Biochemist: The target is a DUF6922 domain-containing protein from Flavobacteriaceae: MKIVSLDLQSIPTVIFWDMDIKKISLNRDYKIIISRILMFTNKAYFDNNIKVLEKKFSVKKIISAVVESTDRISDEICSLLSQKYDITFNSKYSS

The starting antibody Fv, numbered sequentially along each chain, is: VH: QVQLQQSAAELARPGASVKMSCKASGYTDTINYIHWVKQRPGQGLEWIGYIVIDIDHTEYNQNFKDKTTLTADKSSSTAYMQLNSLTSEDSAVYYCARLGVGTEVHYWGQGTLVTVSA VL: DIVLTQSPASLAVSLGQRATISCRASESVTSYGYNYLNWFQQTPGQPPKLLIYGASNLASGVPARFSGSGSGTDFSLNIHPMEEDDTAMYFCQQIRQLPLTFGGGTKLEIK

Predicted complex (target, then binder):
């Protein structure tokens, strides 16, 4: 999934299947928003999607979302995040 | 220039606890994180865990989860490691370090020697 | 946990010759085009010093006589030509997954 902005109307609502999109706040819910976008990101869109996220959220918030995520971010995206932020994240996948 | 300054050597009795520090200075990156590594005399290196100081997030090697507690003070950019229930097996040099994934530079403190006297 | 096995445990090399140190991982440390393997040098009384990152990239300030190669589970550190200052312990390290692990080390000395 490629994102162009963090306007919640422009993000596919299917990734928030368990939430009421009208009640989502970028400031309050940033951890789940970041986690879901990364869960539905592949290698082809990683650079694009991470740039869009960094325009709105600090690196501190992005890392907080990754380390606290209950969503399954793929091993490929975890590897790209580790290279970008220079720290090995605890993978939720077994090897 | 990043520098990691570690606290002085510790001499302790079995069963006691010690708490050492690692102060980061010259740090200009957006995220401040510190790894801890143990080295017994003439032995290899063991990764203990890391702390991301900015968000107080820790990851532990399972072998050290009950032995160690990693904490931080964000305002002073200082990481701390506490060793509990000391035995002779805990006598080692303990390094703090910044162990990057794809960066060409790592930073290491000078080490803190812990000696557990019988 | 990923176990790193270094060989040999000890190596003596004549001045000017080639030293080769092997590191074998119990499972792949290569992921999506990147080798999550580092090499360190440690002299007595000093912290480790990064020599090679990403299996083959020279760290800042490291002489070109050091080189690294390999992928997957099999990696090598080469030193050519061997110099007196290269007498040290050498460790490989994987950073692919937690816990981070190190090889058992190789003592390198002049023959």
């Amino acid at each position: 999934m490629k994102i162009v902005s963090l306007d919640l109307q422009s993000i596919p609502t299917v990734i928030f299947w368990d939430m009421d999109i009208k009640k989502i706040s970028l400031n309050r819910d940033y951890k789940i928003i970041i986690s879901r976008i990364l869960m539905f990101t592949n290698k082809a869109y990683f650079d694009n999607n991470i740039k869009v996220l960094e325009k709105k959220f600090s690196v501190k918030k992005i890392i907080s979302a990754v380390v606290e995520s209950t969503d399954r971010i793929s091993d490929e995206i975890c590897s790209l995040l580790s290279q970008k932020y220079d720290i090995t994240f605890n993978s939720k996948y077994s090897s | 220039q990043v520098q990691l300054q570690q606290s002085a050597a510790e001499l302790a009795r079995p069963g006691a606890s010690v708490k050492m520090s690692c102060k980061a200075s010259g740090y200009t990156d957006t995220i401040n994180y510190i790894h801890w590594v143990k080295q017994r005399p003439g032995q290899g290196l063991e990764w203990i865990g890391y702390i991301v100081i900015d968000i107080d997030h820790t990851e532990y090697n399972q072998n050290f989860k009950d032995k160690t507690t990693l904490t931080a003070d964000k305002s002073s950019s200082t990481a701390y490691m506490q060793l509990n229930s000391l035995t002779s097996e805990d006598s080692a040099v303990y390094y703090c370090a910044r162990l990057g994934v794809g960066t060409e530079v790592h930073y290491w403190g000078q080490g803190t020697l812990v000696t557990v006297s019988a | 946990d990923i176990v790193l096995t270094q060989s040999p445990a000890s190596l003596a090399v004549s001045l000017g010759q080639r030293a080769t140190i092997s590191c074998r991982a119990s499972e792949s440390v290569t992921s999506y085009g990147y080798n999550y393997l580092n090499w360190f040098q440690q002299t007595p009384g000093q912290p480790p010093k990064l020599l090679i990152y990403g299996a083959s990239n020279l760290a800042s300030g490291v002489p070109a006589r050091f080189s690294g190669s390999g992928s997957g589970t099999d990696f090598s550190l080469n030193i050519h030509p061997m110099e007196e200052d290269d007498t040290a312990m050498y460790f490989c390290q994987q950073i692919r997954q937690l816990p981070l692990t190190f090889g058992g080390g190789t003592k390198l000395e002049i023959k």

Structural biologist: All structures and binding effects here are computed, not measured.

Biochemist: How does binding shift, if at all, with H:Ile55Gln in the heavy chain and L:Ser31Arg in the light?

Structural biologist: Predicted binding shifts sharply downward. In the parent, H:Ile55 rests against the target's Lys60, Ile63 and Ser64, while L:Ser31 grazes target Ser79. The mutant cannot be placed reliably on the target. Losing a hydrophobic contact or adding a bulky charge could each be responsible.

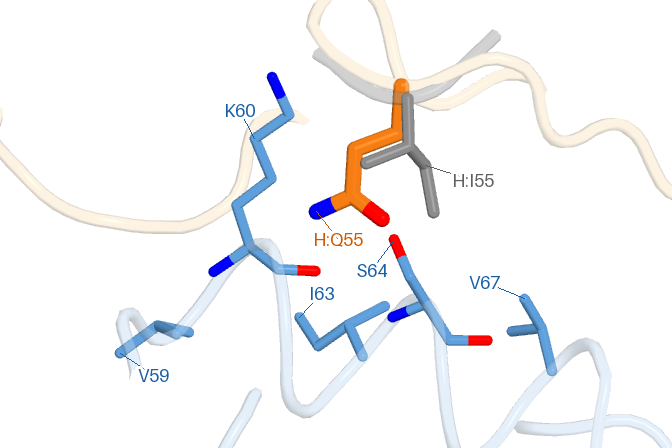
H:Gln55 (orange) replaces H:Ile55 (gray), overlaid on the parent's pose beside target Val59, Lys60, Ile63, Ser64 and Val67 (blue). Each close-up shows one of several predicted models, with close polar atoms joined by dashes; a bond that most other predictions lack is treated as absent in the text.

Biochemist: Is L:Tyr34Asn with L:Ile95Asp predicted to improve on the parent?

Structural biologist: No, it is a large step backward. L:Tyr34 lies against target Gln83, which the shorter asparagine hardly reaches. L:Asp95 keeps the backbone hydrogen bond to target Thr88, but the bonds from L:Tyr36 to Gln83 and H:Gly102 to target Asp86 disappear. Either substitution could be the cause.

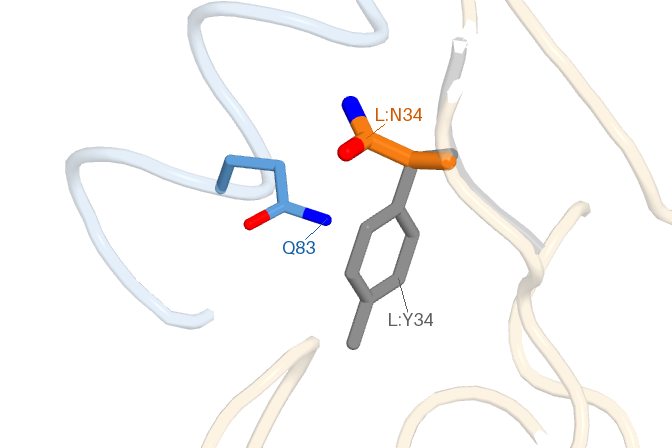
L:Tyr34Asn beside target Gln83.

Biochemist: Does L:Leu98Met disrupt association with the target?

Structural biologist: Yes, severely, in the prediction. L:Leu98 sits against target Thr88 and Asn90, and methionine leaves no dependable bound arrangement. Branched leucine may fit this loop better than a longer, more flexible side chain.

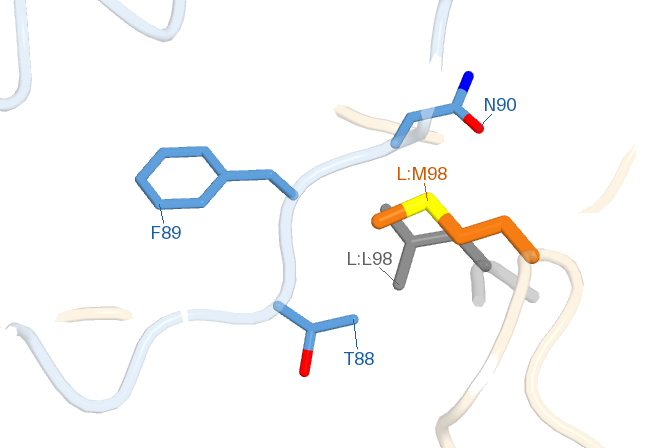
L:Leu98Met beside target Thr88, Phe89 and Asn90.

Biochemist: True or false: H:Tyr50Phe with L:Tyr32Phe would favor binding.

Structural biologist: False; the pair is predicted to disfavor it strongly. H:Tyr50 contacts target Ile87 and hydrogen-bonds to the backbone of Thr88, while L:Tyr32 leans on target Glu76. Both rings lose their hydroxyl, but the mutant's placement is too uncertain to show which loss matters.

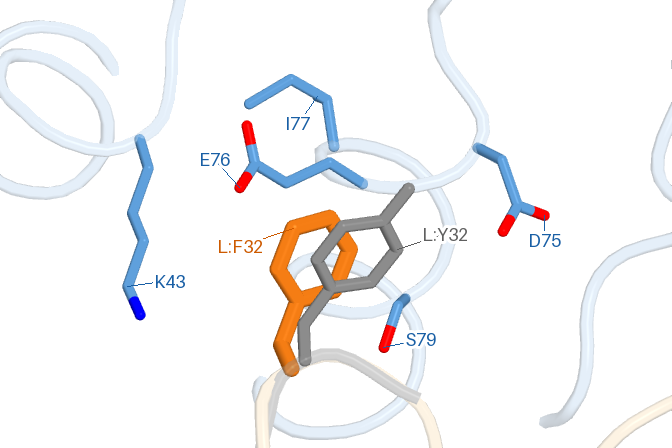
L:Tyr32Phe, overlaid on the parent's pose, with target Lys43, Asp75, Glu76, Ile77 and Ser79.

Biochemist: Does H:Gly102Asn favor or disfavor binding?

Structural biologist: It favors predicted binding, and this mutant becomes the parent. The glycine in CDR-H3 offers only a backbone hydrogen bond to target Asp86. Asparagine keeps that bond and also reaches target Gln83, an added contact that plausibly explains the gain.

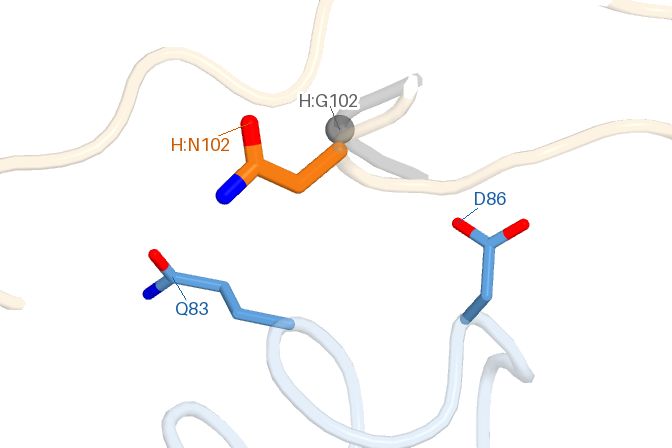
H:Gly102Asn beside target Gln83 and Asp86.

Biochemist: How does binding shift with H:Tyr33Gln?

Structural biologist: It shifts downward in the model. This CDR-H1 tyrosine touches target Asp86 and Ile87, hydrogen-bonding to the aspartate's backbone and side chain. Glutamine keeps Ile87 but bonds to the Thr88 backbone instead, and H:Tyr50, H:Ile55 and L:Tyr36 each lose some packing. The ring may help seat the surrounding interface.

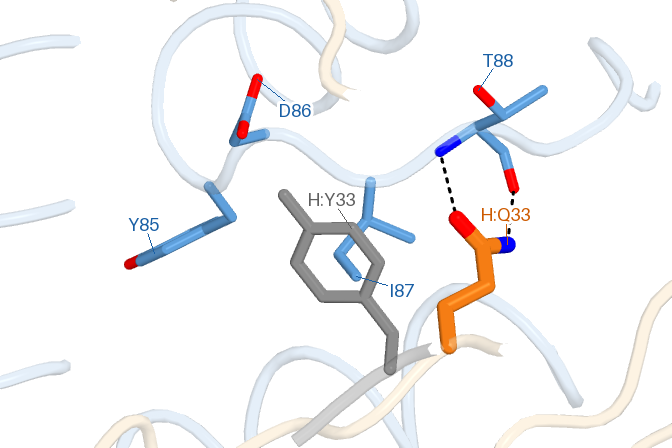
H:Tyr33Gln beside target Tyr85, Asp86, Ile87 and Thr88.

Biochemist: Is H:Tyr50Val expected to be an improvement?

Structural biologist: No, a major step backward. Valine makes no lasting target contact from this CDR-H2 position, probably because it is too short. The packing against target Ile87 and the bond to the Thr88 backbone both go, and L:Leu100 also loses Thr88.

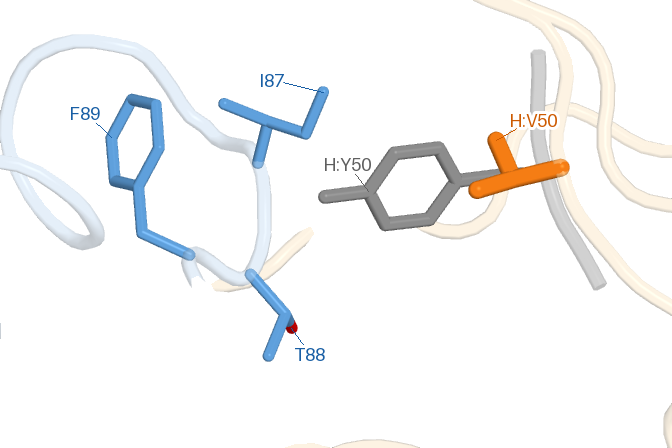
H:Tyr50Val beside target Ile87, Thr88 and Phe89.

Biochemist: Do H:Gly100Leu and L:Tyr34Asp together disrupt association?

Structural biologist: Yes, modelled association is badly disrupted. Leucine presses on target Asp86, which glycine only brushes, and L:Asp34 still contacts target Gln83. H:Tyr33 trades its bonds to Asp86 for one to the target's Tyr85 backbone, and H:Ile55 loses target Ile63. Placing a greasy group against a carboxylate may be costly, as may the new charge, but the effects cannot be separated.

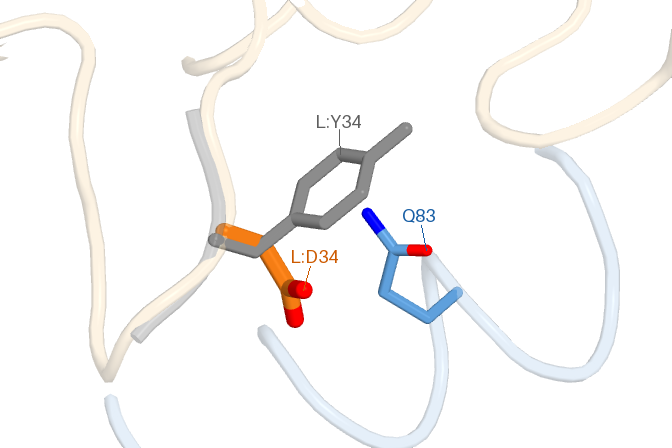
L:Tyr34Asp beside target Gln83.

Biochemist: True or false: relative to the parent, L:Tyr36Phe would favor binding.

Structural biologist: False; it is predicted to disfavor binding. This CDR-L1 tyrosine hydrogen-bonds to target Ser79 and Gln83. Phenylalanine touches both but bonds to neither, which suggests this polar patch needs the hydroxyl. A new bond from L:Ser31 to Ser79 apparently does not compensate.

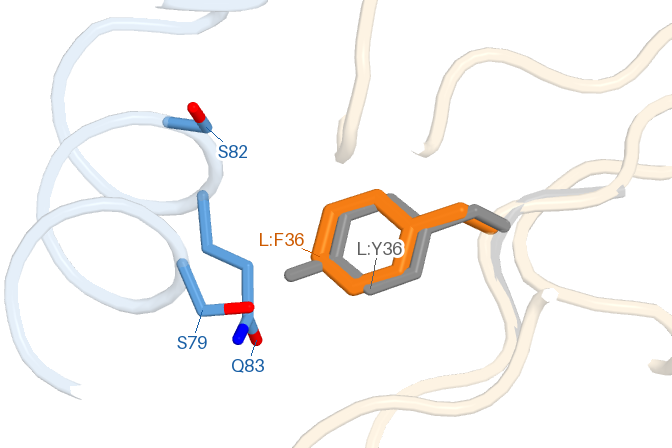
L:Tyr36Phe beside target Ser79, Ser82 and Gln83.

Biochemist: Comment on whether H:Tyr50His with H:Asn102Ser favors or disfavors binding.

Structural biologist: By prediction it does neither, so the parent stays. Histidine only skims target Ile87 and Thr88, giving up tyrosine's hydrogen bond. Serine keeps the backbone bond to target Asp86 and swaps packing against Gln83 for a bond to its backbone, while L:Leu98 gains a backbone bond to target Asn90. Gains and losses may cancel.

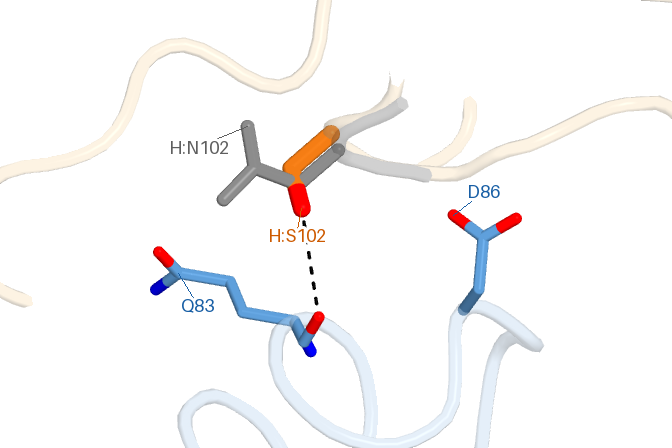
H:Asn102Ser beside target Gln83 and Asp86.

Biochemist: How does binding shift with H:Val52Ile and L:Tyr34Thr?

Structural biologist: Computed binding shifts upward, and both substitutions pass into the parent. Threonine retains tyrosine's contact with target Gln83 and adds a hydrogen bond to it. H:Val52 faintly touches target Ile87, and isoleucine just as faintly touches Ile63 and Val67.

Elsewhere, H:Arg98 gains a salt bridge to target Asp86. H:Tyr33 moves its hydrogen bonding from Asp86 to the Tyr85 backbone and picks up Ile63, while H:Asn102 comes away from Gln83. The new polar contacts may explain the gain, but neither substitution can be credited alone.

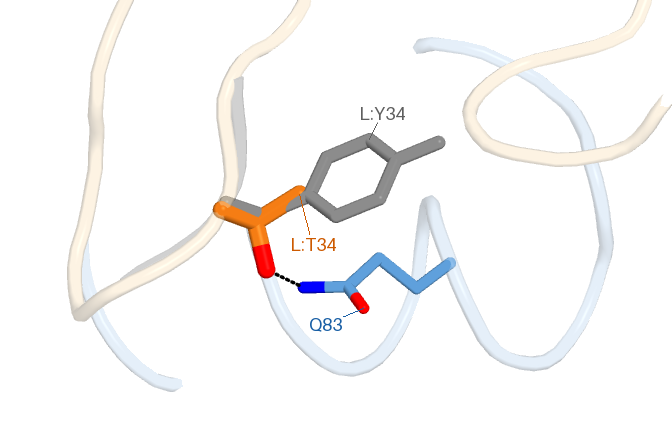
L:Tyr34Thr beside target Gln83.

Biochemist: Is H:Ile31Val with L:Ile95Ser predicted to improve on this parent?

Structural biologist: No, it is roughly equal, and neither is kept. Like isoleucine, valine covers target Val59, Lys60 and Ile63. L:Ser95 preserves the bond to target Thr88, presumably because it comes from the binder's backbone.

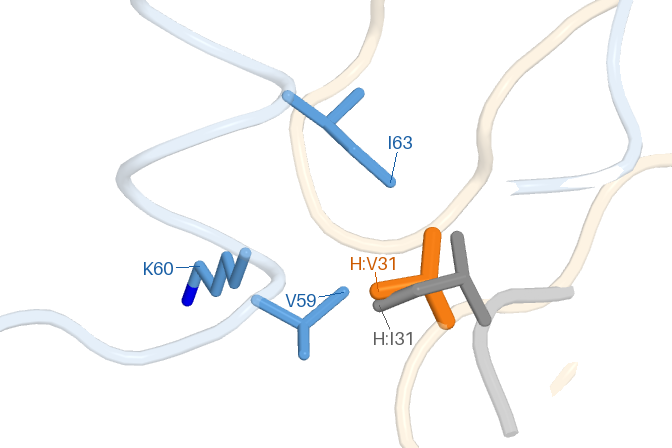
H:Ile31Val beside target Val59, Lys60 and Ile63.

Biochemist: Does H:Thr30Pro with H:Ile31Val disrupt association?

Structural biologist: No, predicted association is essentially unaffected, and the parent stands. Proline meets target Val59, where threonine has no consistent contact, and valine again keeps isoleucine's partners. The extra CDR-H1 contact brings no evident benefit.

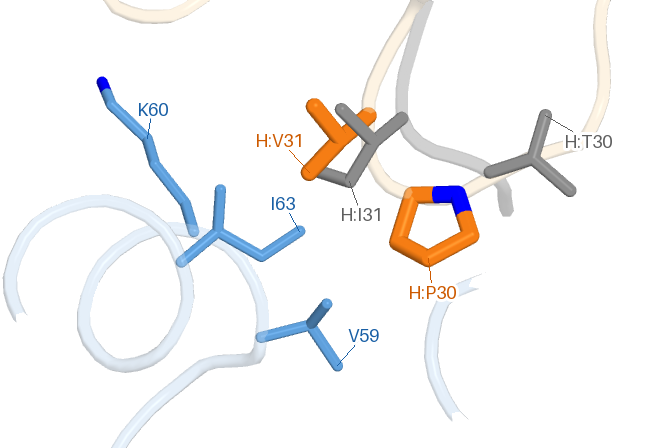
H:Ile31Val and H:Thr30Pro beside target Val59, Lys60 and Ile63.

Biochemist: True or false: H:Ile31Val alone would favor binding.

Structural biologist: False; expected binding is about the same, so isoleucine stays. Here valine holds target Ile63 but loses Val59 and Lys60, suggesting that those contacts contribute little.

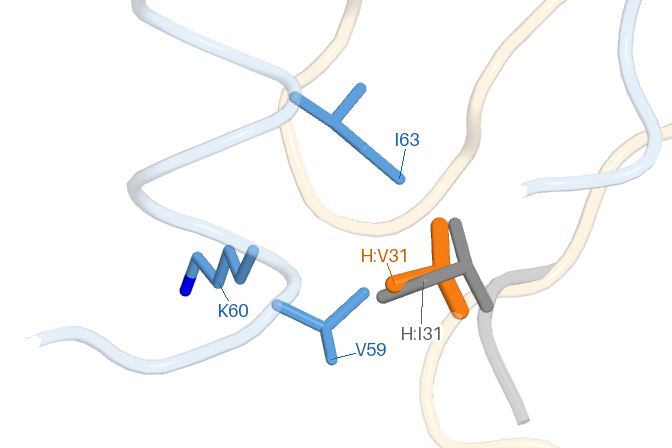
H:Ile31Val with target Val59, Lys60 and Ile63.

Biochemist: Does H:Tyr50Phe by itself favor or disfavor binding?

Structural biologist: It disfavors binding in the model. Without the hydroxyl, the bond to the target's Thr88 backbone is gone, and the ring scarcely meets Ile87 or Thr88. L:Leu100 loses Thr88 too. The hydroxyl probably anchors the ring against this loop.

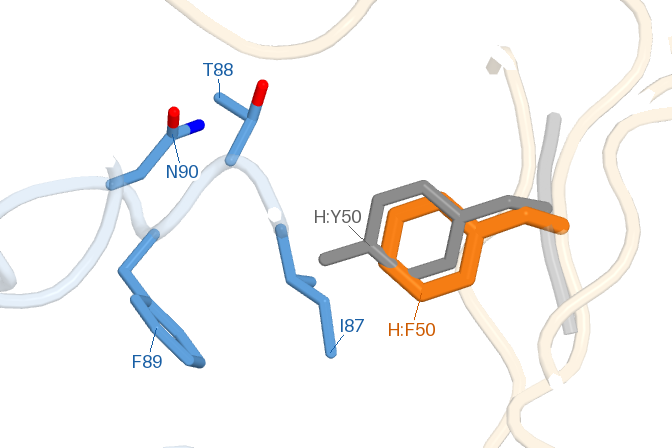
H:Tyr50Phe beside target Ile87, Thr88, Phe89 and Asn90.

Biochemist: How does binding shift with H:Tyr50Trp and H:Val101Trp?

Structural biologist: It shifts far downward in the prediction. In the parent, H:Val101 nestles against target Ser82, Asp86 and Ile87 and bonds to Asp86 through its own backbone, while H:Tyr50 holds Ile87 and Thr88. No trustworthy complex emerges for the mutant, so crowding by either tryptophan is only an inference.

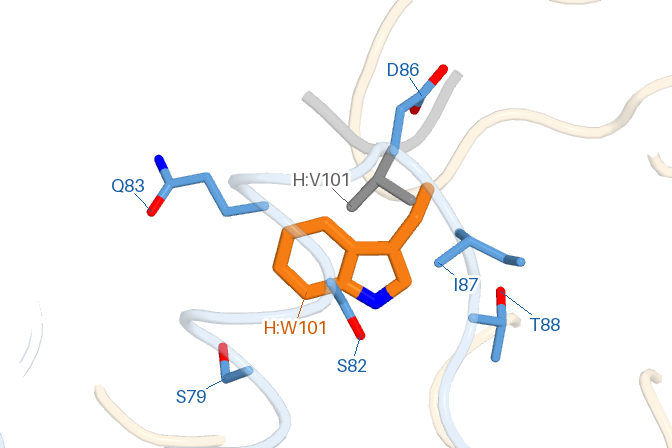
H:Val101Trp beside target Ser79, Ser82, Gln83, Asp86, Ile87 and Thr88.

Biochemist: Which design comes out best overall?

Structural biologist: The one carrying H:Val52Ile, H:Gly102Asn and L:Tyr34Thr. It is predicted to bind far better than the start, with a confidently modelled interface: VH: QVQLQQSAAELARPGASVKMSCKASGYTDTINYIHWVKQRPGQGLEWIGYIIIDIDHTEYNQNFKDKTTLTADKSSSTAYMQLNSLTSEDSAVYYCARLGVNTEVHYWGQGTLVTVSA VL: DIVLTQSPASLAVSLGQRATISCRASESVTSYGTNYLNWFQQTPGQPPKLLIYGASNLASGVPARFSGSGSGTDFSLNIHPMEEDDTAMYFCQQIRQLPLTFGGGTKLEIK

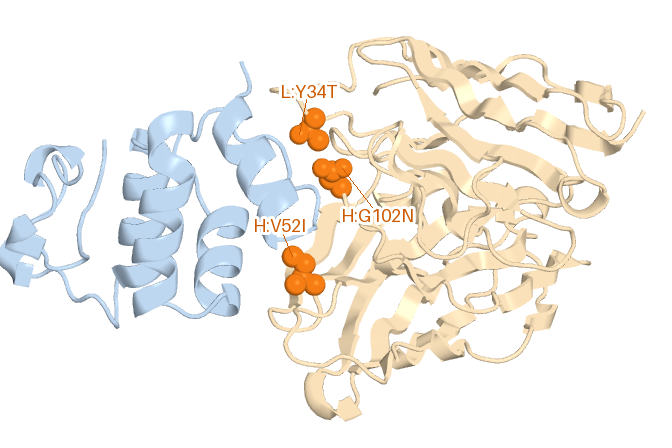
The final complex, with the target pale blue, the binder pale orange and the side chains that differ from the start as orange spheres.

Biochemist: What does this target want from a binder?

Structural biologist: The predictions favor a close hold on the target's loop from Asp86 to Asn90. That means tyrosines at H:33 and H:50, lying against Ile87 and hydrogen-bonding to the target's backbone, and leucine at L:98 against Thr88 and Asn90. In the best design, H:Arg98, H:Val101 and H:Thr103 surround Asp86 with a salt bridge and hydrogen bonds.

On the neighboring target helix, they favor hydroxyl groups: L:Tyr36 for Ser79 and Gln83, and L:Thr34 for Gln83, although its benefit is seen only alongside H:Ile52. Branched hydrophobic residues at H:31 and H:55 cover the helix around target Ile63, with valine serving about as well as isoleucine at H:31.

They argue against removing the hydroxyl from H:Tyr50 or L:Tyr36, and against valine at H:50, glutamine at H:33 or methionine at L:98. Less certainly, since these appear only in pairs, they disfavor glutamine at H:55, arginine at L:31, asparagine or aspartate at L:34, aspartate at L:95, and tryptophan at H:50 or H:101.